Recognition of a bacterial 4Fe-4S domain protein by a helical minibinder

The target is a bacterial protein containing a 4Fe-4S domain. Its binding site is a face of beta strands and the loops around them, addressed here by a three-helix binder of 74 residues. However plausible they look, all the structures and binding effects below are computed, not measured.

Target sequence: MLLHDCKITKVGRSLCNPEWIAVRAELSDDIGEVLPYLNAVVKNAVYTPEVQNLNFKIEAGAISLMPREIIVGQVTCEEDGVKVLDYVKRLINDTWEKRAGITPVHERKGEIKAKDILDFLPRTNCRDCGLPTCFAFAVALVKGQKRLQDCSALSKPESAQDKEALARLLQTGTTEEVAK

Starting binder: NKKKEKMKRIMRLLFKERLRYAKENGDYDSDETADWFADQVYTFVIFNGGNDKEILKEFKKRFKRFKREVKKLR

Modelled complex:
């Protein structure tokens, strides 16, 4: 186990949205070494190696990691901030445990591209999600503007394997995972 | 002092990297996306730099520039 404890040391208000707050946690352990592994596995993570920062967004909030600090933003209360912190702690420790099977990315990376996702979509262009094509839906998935549930065809039993593969590829922190 | 210069460097590099990421991947085109990242940087500044007026002024300058540059990608 790499990270043993997180202590919330500060709570503050969002600059851009008065309904949002952020929490700062100090870490009992230096997590700098795990950041390249997290960069490899976390969808659309933005890694700034010069300052050892990893920034990413999940459905439940915005996350900024540094070697001794986690900042969780875009939550509406401290309790939700704690839930997201617990999820991030699990993500850090699980990634560290499994690191032998992960090729770390020590440099800046590109995001997962819509074409990588399109192979798992039904390609019917049925427009049930409100978008004109499945490619447009793939783009929206990458941007976090749509969820897998928004594609009705993926919810069918015959698409269950594809939906699960997409969920793993997107590596989304869902509200259900945070609430655990 | 050295602490202020470190905070300014971190702000500069975080905004620069996010802008680079957006340009290279061609999908950074929403005000909401720009705002959440700026909020994360602001929060870092407040939590680690406190209420230092020089640091906050630098943040406001970088944020305004970042929003303008993100707009150009649309």
């Amino acid at each position: 186990m790499l990270l043993h404890d997180c202590k919330i040391t500060k709570v503050g208000r969002s600059l851009c949205n008065p309904e949002w707050i952020a929490v700062r946690a100090e870490l009992s352990d230096d997590i700098g070494e795990v950041l390249p592994y997290l960069n490899a596995v976390v969808k659309n993570a933005v890694y700034t190696p010069e300052v050892q920062n990893l920034n990413f967004k999940i459905e439940a909030g915005a996350i900024s990691l540094m070697p001794r600090e986690i900042i969780v933003g875009q939550v509406t209360c401290e309790e939700d901030g704690v839930k997201v912190l617990d999820y991030v702690k699990r993500l850090i420790n699980d990634t560290w445990e499994k690191r032998a099977g992960i090729t770390p990315v020590h440099e800046r990376k590109g995001e997962i591209k819509a074409k990588d996702i399109l192979d798992f979509l039904p390609r019917t262009n049925c427009r049930d999600c409100g978008l004109p094509t499945c490619f447009a839906f793939a783009v929206a998935l990458v941007k976090g503007q749509k969820r897998l549930q928004d594609c009705s065809a993926l919810s069918k039993p015959e698409s269950a394997q594809d939906k699960e593969a997409l969920a793993r590829l997107l590596q989304t922190g869902t509200t259900e995972e945070v609430a655990k | 002092n050295k602490k202020k210069e470190k905070m300014k460097r971190i702000m500069r590099l975080l905004f620069k990297e996010r802008l680079r990421y957006a340009k290279e991947n061609g999908d950074y085109d929403s005000d909401e996306t720009a705002d959440w990242f700026a909020d994360q940087v602001y929060t870092f500044v407040i939590f680690n730099g406190g209420n230092d007026k020089e640091i906050l002024k630098e943040f406001k300058k970088r944020f305004k520039r970042f929003k303008r540059e993100v707009k150009k990608l649309r």

Each variant is made from the baseline, the best design so far, and compared with it.

(1) The swap is E to N at position 24, in binder helix 1, where the glutamate makes no lasting target contact. The predicted binding outlook is positive, and N24 enters the baseline. The asparagine has no stable partner either, although binder Y21 now meets target K109. Removing a negative charge may help indirectly, but the contacts do not explain the gain.

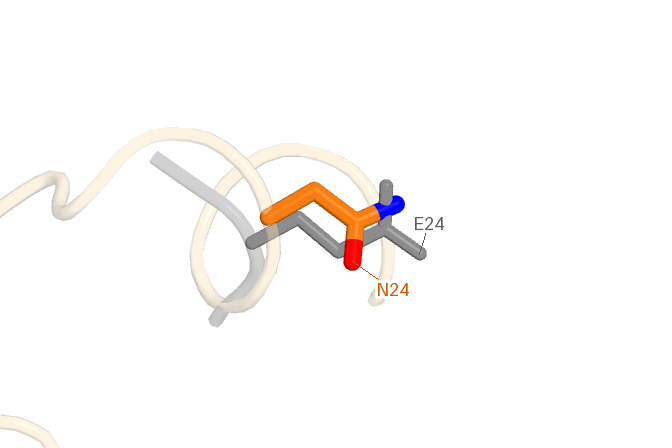
E to N at position 24, with the old side chain gray and the new one orange; target residues, blue in these close-ups, are too distant to appear. Each close-up shows one of several predicted models, with close polar atoms joined by dashes; the discussion ignores those that don't recur across predictions.

(2) The swap is L to I at position 73, in helix 3, where the leucine does not engage the target. Here, predicted binding stays about where it was, and the baseline stands. Isoleucine also remains out of contact, so its different branching probably matters little.

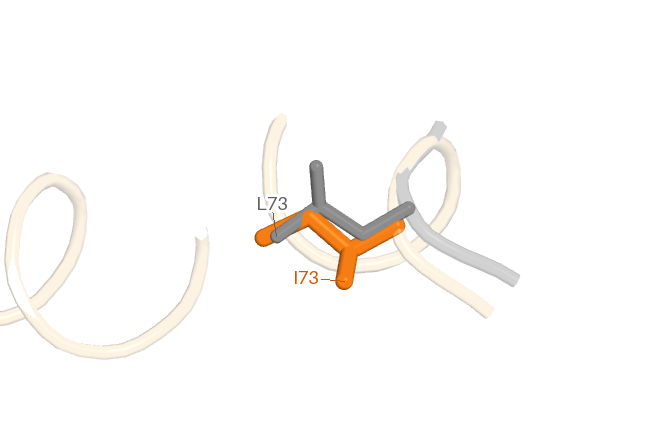
L to I at position 73, with no target residue near enough to draw.

(3) The swap is R to D at position 18, in helix 1, where the arginine rests against target V46. The models make this a loss for binding, and it is dropped. Aspartate only grazes target V46 and N55. Arginine's long hydrocarbon stem can cover a valine, whereas a short carboxylate probably offers too little nonpolar surface.

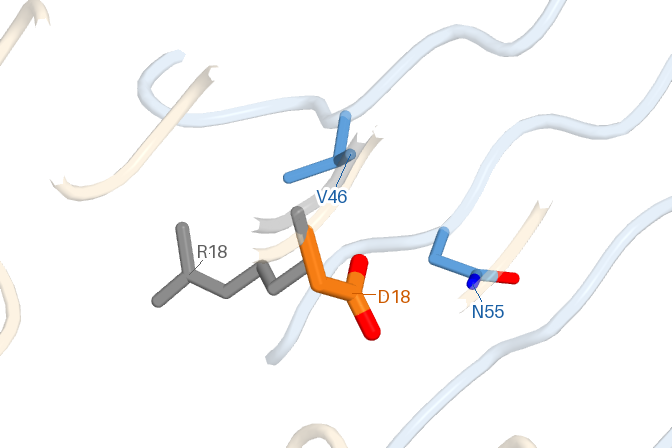
R to D at position 18, with target V46 and N55.

(4) The swap is D to E at position 35, in helix 2, where the aspartate just brushes target C16. It appears inconsequential for predicted binding, and D35 stays. The longer glutamate does pack against that cysteine, but the added contact seems worth little.

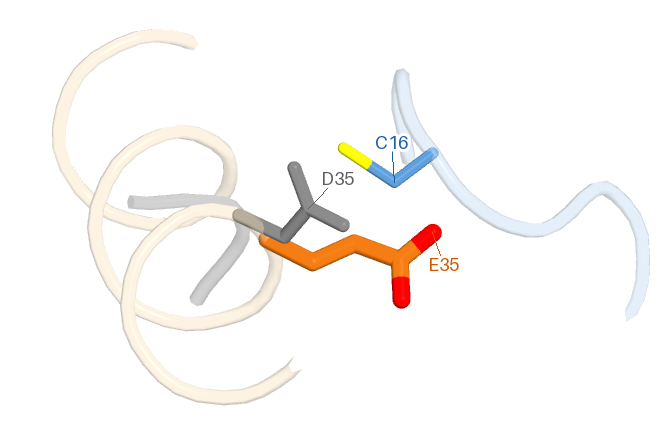
D to E at position 35, with target C16.

(5) The swap is E to S at position 17, in helix 1, where the glutamate lies against target T48 and forms a salt bridge with target R108. The computed outlook is positive, and S17 joins the baseline. Serine hydrogen-bonds to both residues, while binder L13 gains contact with target E50 and binder R20 with target E111. The small hydroxyl side chain plausibly lets the helix settle more snugly, outweighing the lost ion pair.

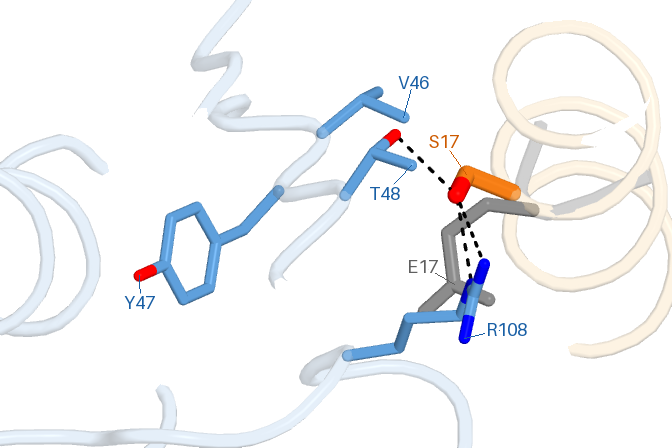
E to S at position 17, with target V46, Y47, T48 and R108.

(6) The swap is F to P at position 44, in helix 2, where the ring sits on target M66 and I71. In this case, predicted binding gets far worse, and the swap is discarded. The variant cannot be placed reliably on the target. Proline lacks the backbone NH that a helix needs, so it probably distorts this central binding helix.

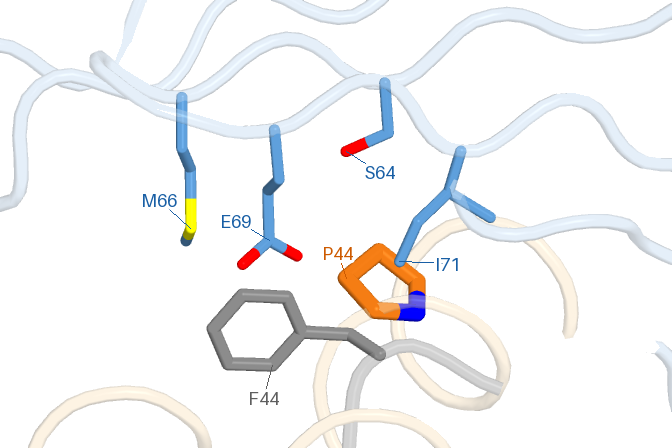
F to P at position 44, with target S64, M66, E69 and I71.

(7) Four swaps come together: Y to F at position 21, N to T at 25, Q to M at 40 and F to V at 44. In the baseline, binder Y21 touches target N44 and V46, binder Q40 touches target A62, and binder F44 covers target M66 and I71; binder N25, in a loop, has no regular partner. The set is computed to make little difference and is not kept. Binder F21 and V44 preserve the old contacts, T25 stays free, and M40 extends to target I63, S64 and I71. A smaller hydrophobe thus seems tolerable at 44, though gains and losses could be cancelling.

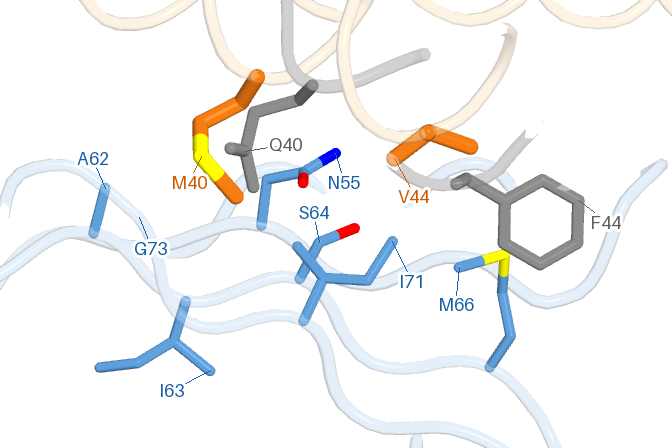
Q to M at position 40 and F to V at 44, with target N55, A62, I63, S64, M66 and I71.

(8) The swap is I to V at position 55, in helix 3, outside the interface. It seems immaterial to predicted binding, and I55 remains. Valine is equally out of contact, and the loss of a methylene group is apparently easy to absorb.

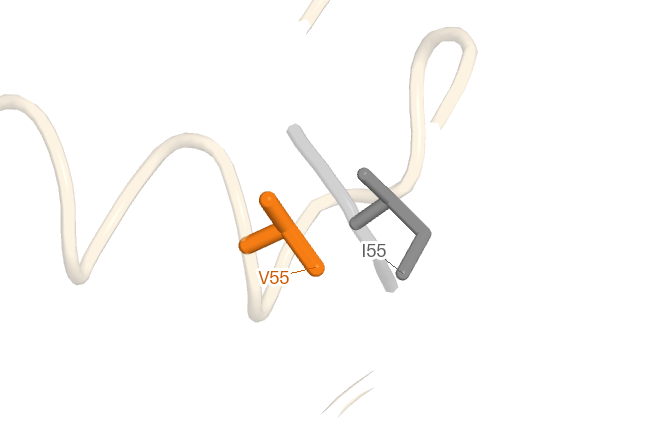
I to V at position 55, with no target residue in range.

(9) The swap is N to Q at position 25, the loop asparagine that lacks a steady target partner. The predicted outlook is neutral, leaving the baseline unchanged. Glutamine skims target K109, G110 and V142, presumably too lightly to matter.

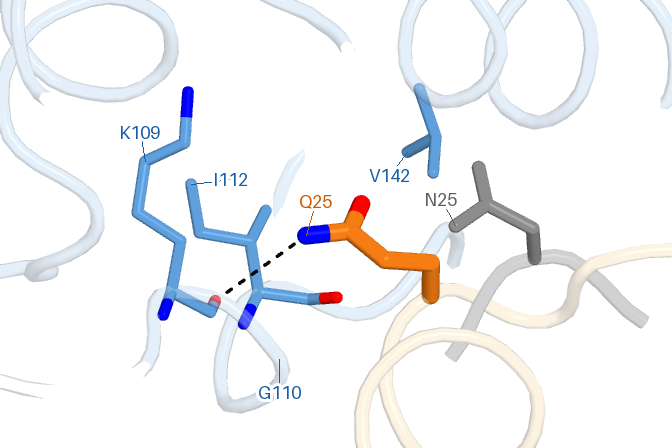
N to Q at position 25, with target K109, G110, I112 and V142.

(10) The swap is Q to H at position 40, in helix 2, where the glutamine leans on target A62. With this swap, modelled binding gets worse, so Q40 stays. Histidine adds contacts with target I63, S64 and I71, including a hydrogen bond to the S64 backbone, but binder L13 loses target E50 and binder W36 loses target N55. The rigid ring may shift the binder at its neighbors' expense, where a flexible glutamine or methionine can adapt.

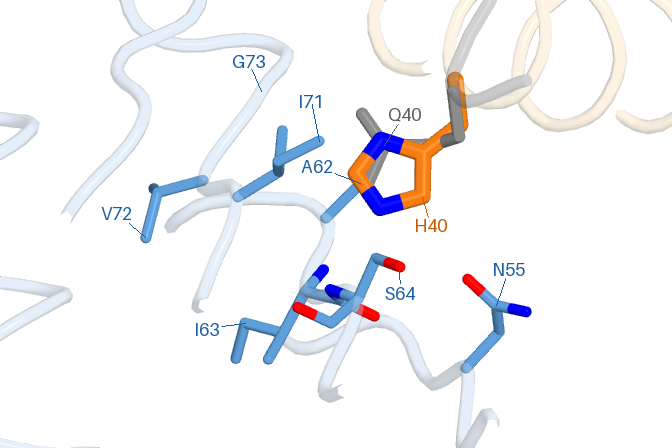
Q to H at position 40, with target N55, A62, I63, S64 and I71.

(11) The swaps are R to E at position 20, G to D at 26, Q to M at 40 and F to P at 44. Binder R20, in helix 1, pairs with target E111 while lying near the like-charged target R108, and loop residue G26 touches nothing consistently. Binder Q40 meets target A62, and binder F44 meets target M66 and I71. The combination is a large predicted loss and is set aside. Binder E20 merely grazes target G110, D26 stays free, M40 spreads over target N55 and A62 to S64, and P44 keeps only target I71. Proline is the likeliest cause, given its effect alone, though the others may contribute.

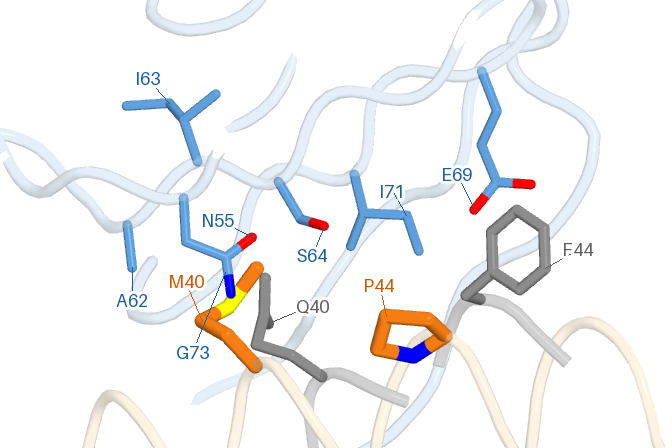
Q to M at position 40 and F to P at 44, with target N55, A62, I63, S64, E69 and I71.

(12) The swaps are R to M at position 9, L to R at 14, D to Y at 27 and D to N at 35. In helix 1, binder R9 brushes target E50 and V51, and binder L14 packs against target T48 and N53. Binder D27, in a loop, is unengaged, and binder D35 grazes target C16. Together they appear strongly unfavorable to predicted binding, and none is kept. Binder M9 skims target V51, Y27 finds no partner and N35 rests on target C16. Binder R14 hydrogen-bonds to target N55 and S64, while binder W36 loses target N55 and F56. A charge replacing a packed leucine is a reasonable suspect, but that swap is not tested alone.

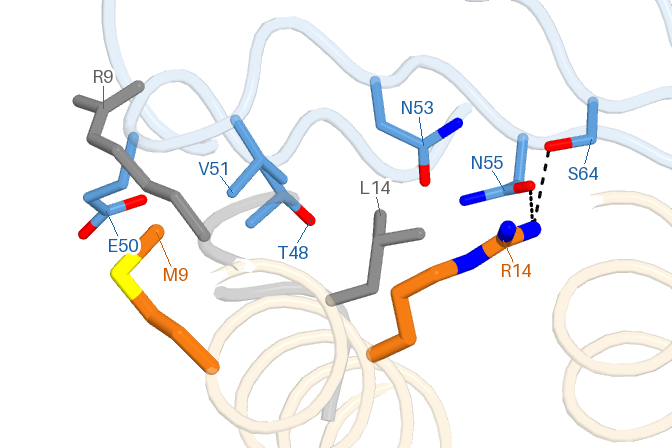
L to R at position 14 and R to M at 9, with target T48, E50, V51, N53, N55 and S64.

(13) The swaps are L to K at position 13, S to D at 17, Y to R at 28 and F to A at 47. Binder L13 touches target E50, binder S17 bonds to target T48 and R108, and loop residue Y28 has no lasting contact. Binder F47, in helix 2, nestles among target K10 to G12, A22 to R24 and I71. The computed outlook is strongly negative, and the baseline holds. No dependable binding arrangement emerges. Removing the ring probably empties a broad contact, although losing the serine or making the other swaps could also be responsible.

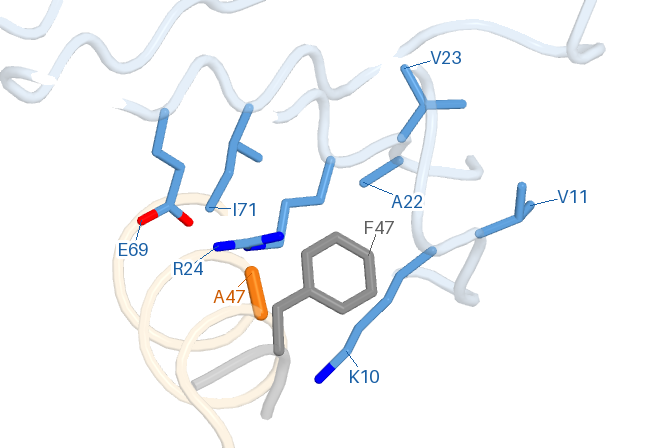
F to A at position 47, laid onto the earlier pose, with target K10, V11, A22, V23, R24, E69 and I71.

(14) The swap is Y to H at position 28, the loop tyrosine with no stable hold on the target. Here, expected binding barely moves, and Y28 is retained. Histidine also finds no lasting partner, which likely explains the indifference.

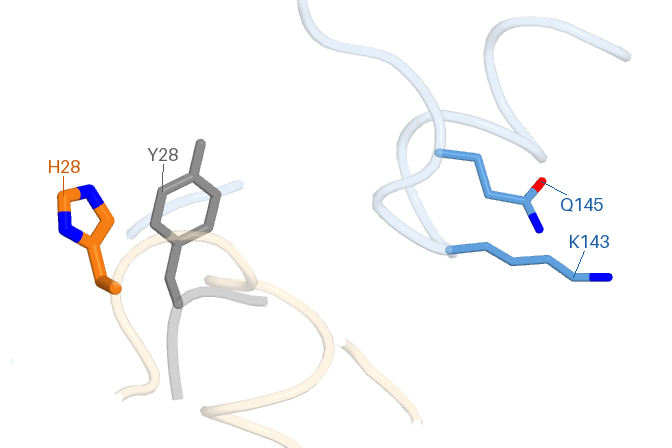
Y to H at position 28, with target K143 and Q145.

(15) The swap is D to E at position 27, a loop aspartate clear of the target. By prediction this is a non-event, and D27 stays. Glutamate keeps the charge and still reaches nothing consistently.

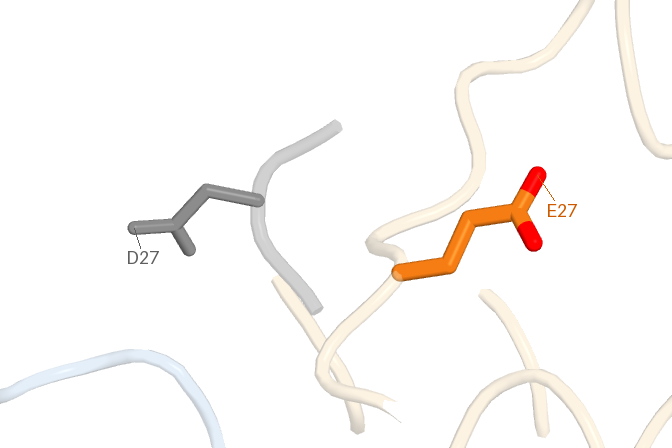
D to E at position 27, with no target residue close enough to show.

(16) The swaps are R to F at position 18, R to T at 20, Y to F at 21 and R to N at 74. Binder R18 now only grazes target V46, binder R20 contacts target R108 and E111, and binder Y21 lies on target N44 and V46; the terminal R74 is free. The set appears favorable to predicted binding, and all four enter the baseline. Binder F18 packs against target V46 and N55, and F21 keeps the tyrosine's partners. Binder T20 lightly touches target R108 to E111, and N74 remains free. Elsewhere, binder E32 gains a salt bridge to target K57, and binder Q40 trades target A62 for a hydrogen bond to target N55. Better cover of the valine and less repulsion from R108 are plausible reasons, but no single swap can be credited.

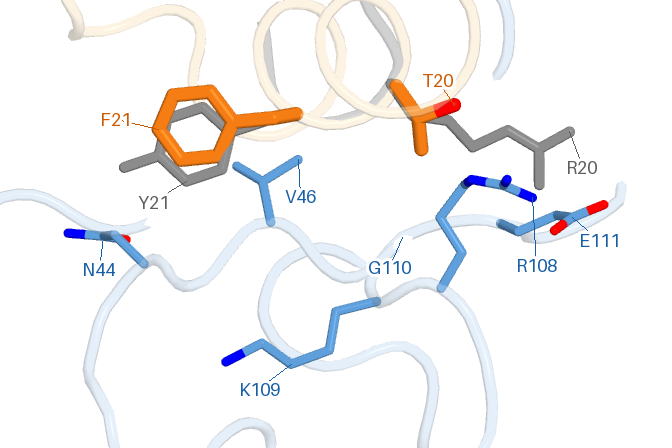
R to T at position 20 and Y to F at 21, with target N44, V46, R108, K109, G110 and E111.

Variant 16 is the best design overall, carrying N24, S17, F18, T20, F21 and N74. It is predicted to bind far better than the starting binder, with a confidently modelled interface.

Final binder: NKKKEKMKRIMRLLFKSFLTFAKNNGDYDSDETADWFADQVYTFVIFNGGNDKEILKEFKKRFKRFKREVKKLN

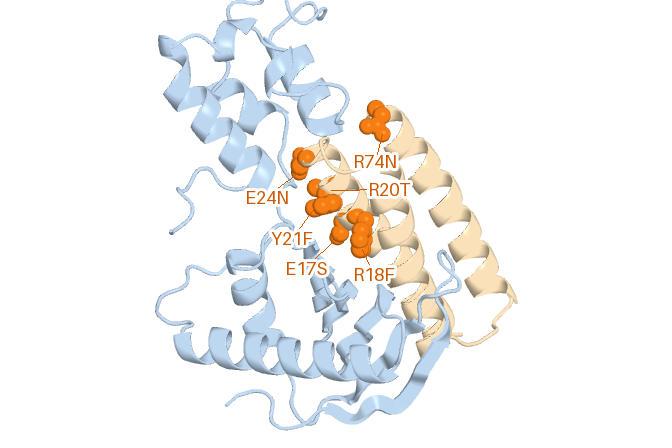
The final complex, with the target pale blue, the binder pale orange and the side chains that differ from the start as orange spheres.

The predictions favor an unbroken helix 2 laid across the target's strands. Binder F47 supplies a large ring near target V11, A22 and I71, a hydrophobe at binder position 44 covers target M66 and I71, and binder W36 spans target V46 and N55 to K57. Binder D39 hydrogen-bonds to the target loop from S14 to C16, and a flexible glutamine suits binder position 40. On helix 1, the models favor a small hydroxyl at 17 for target T48 and R108, and asparagine over glutamate at 24. With less certainty, they favor leucine at 14, threonine at 20, and aromatic rings at 18 and 21 around target V46. They disfavor proline at 44, aspartate at 18 and histidine at 40, while conservative swaps away from the interface bring little predicted benefit.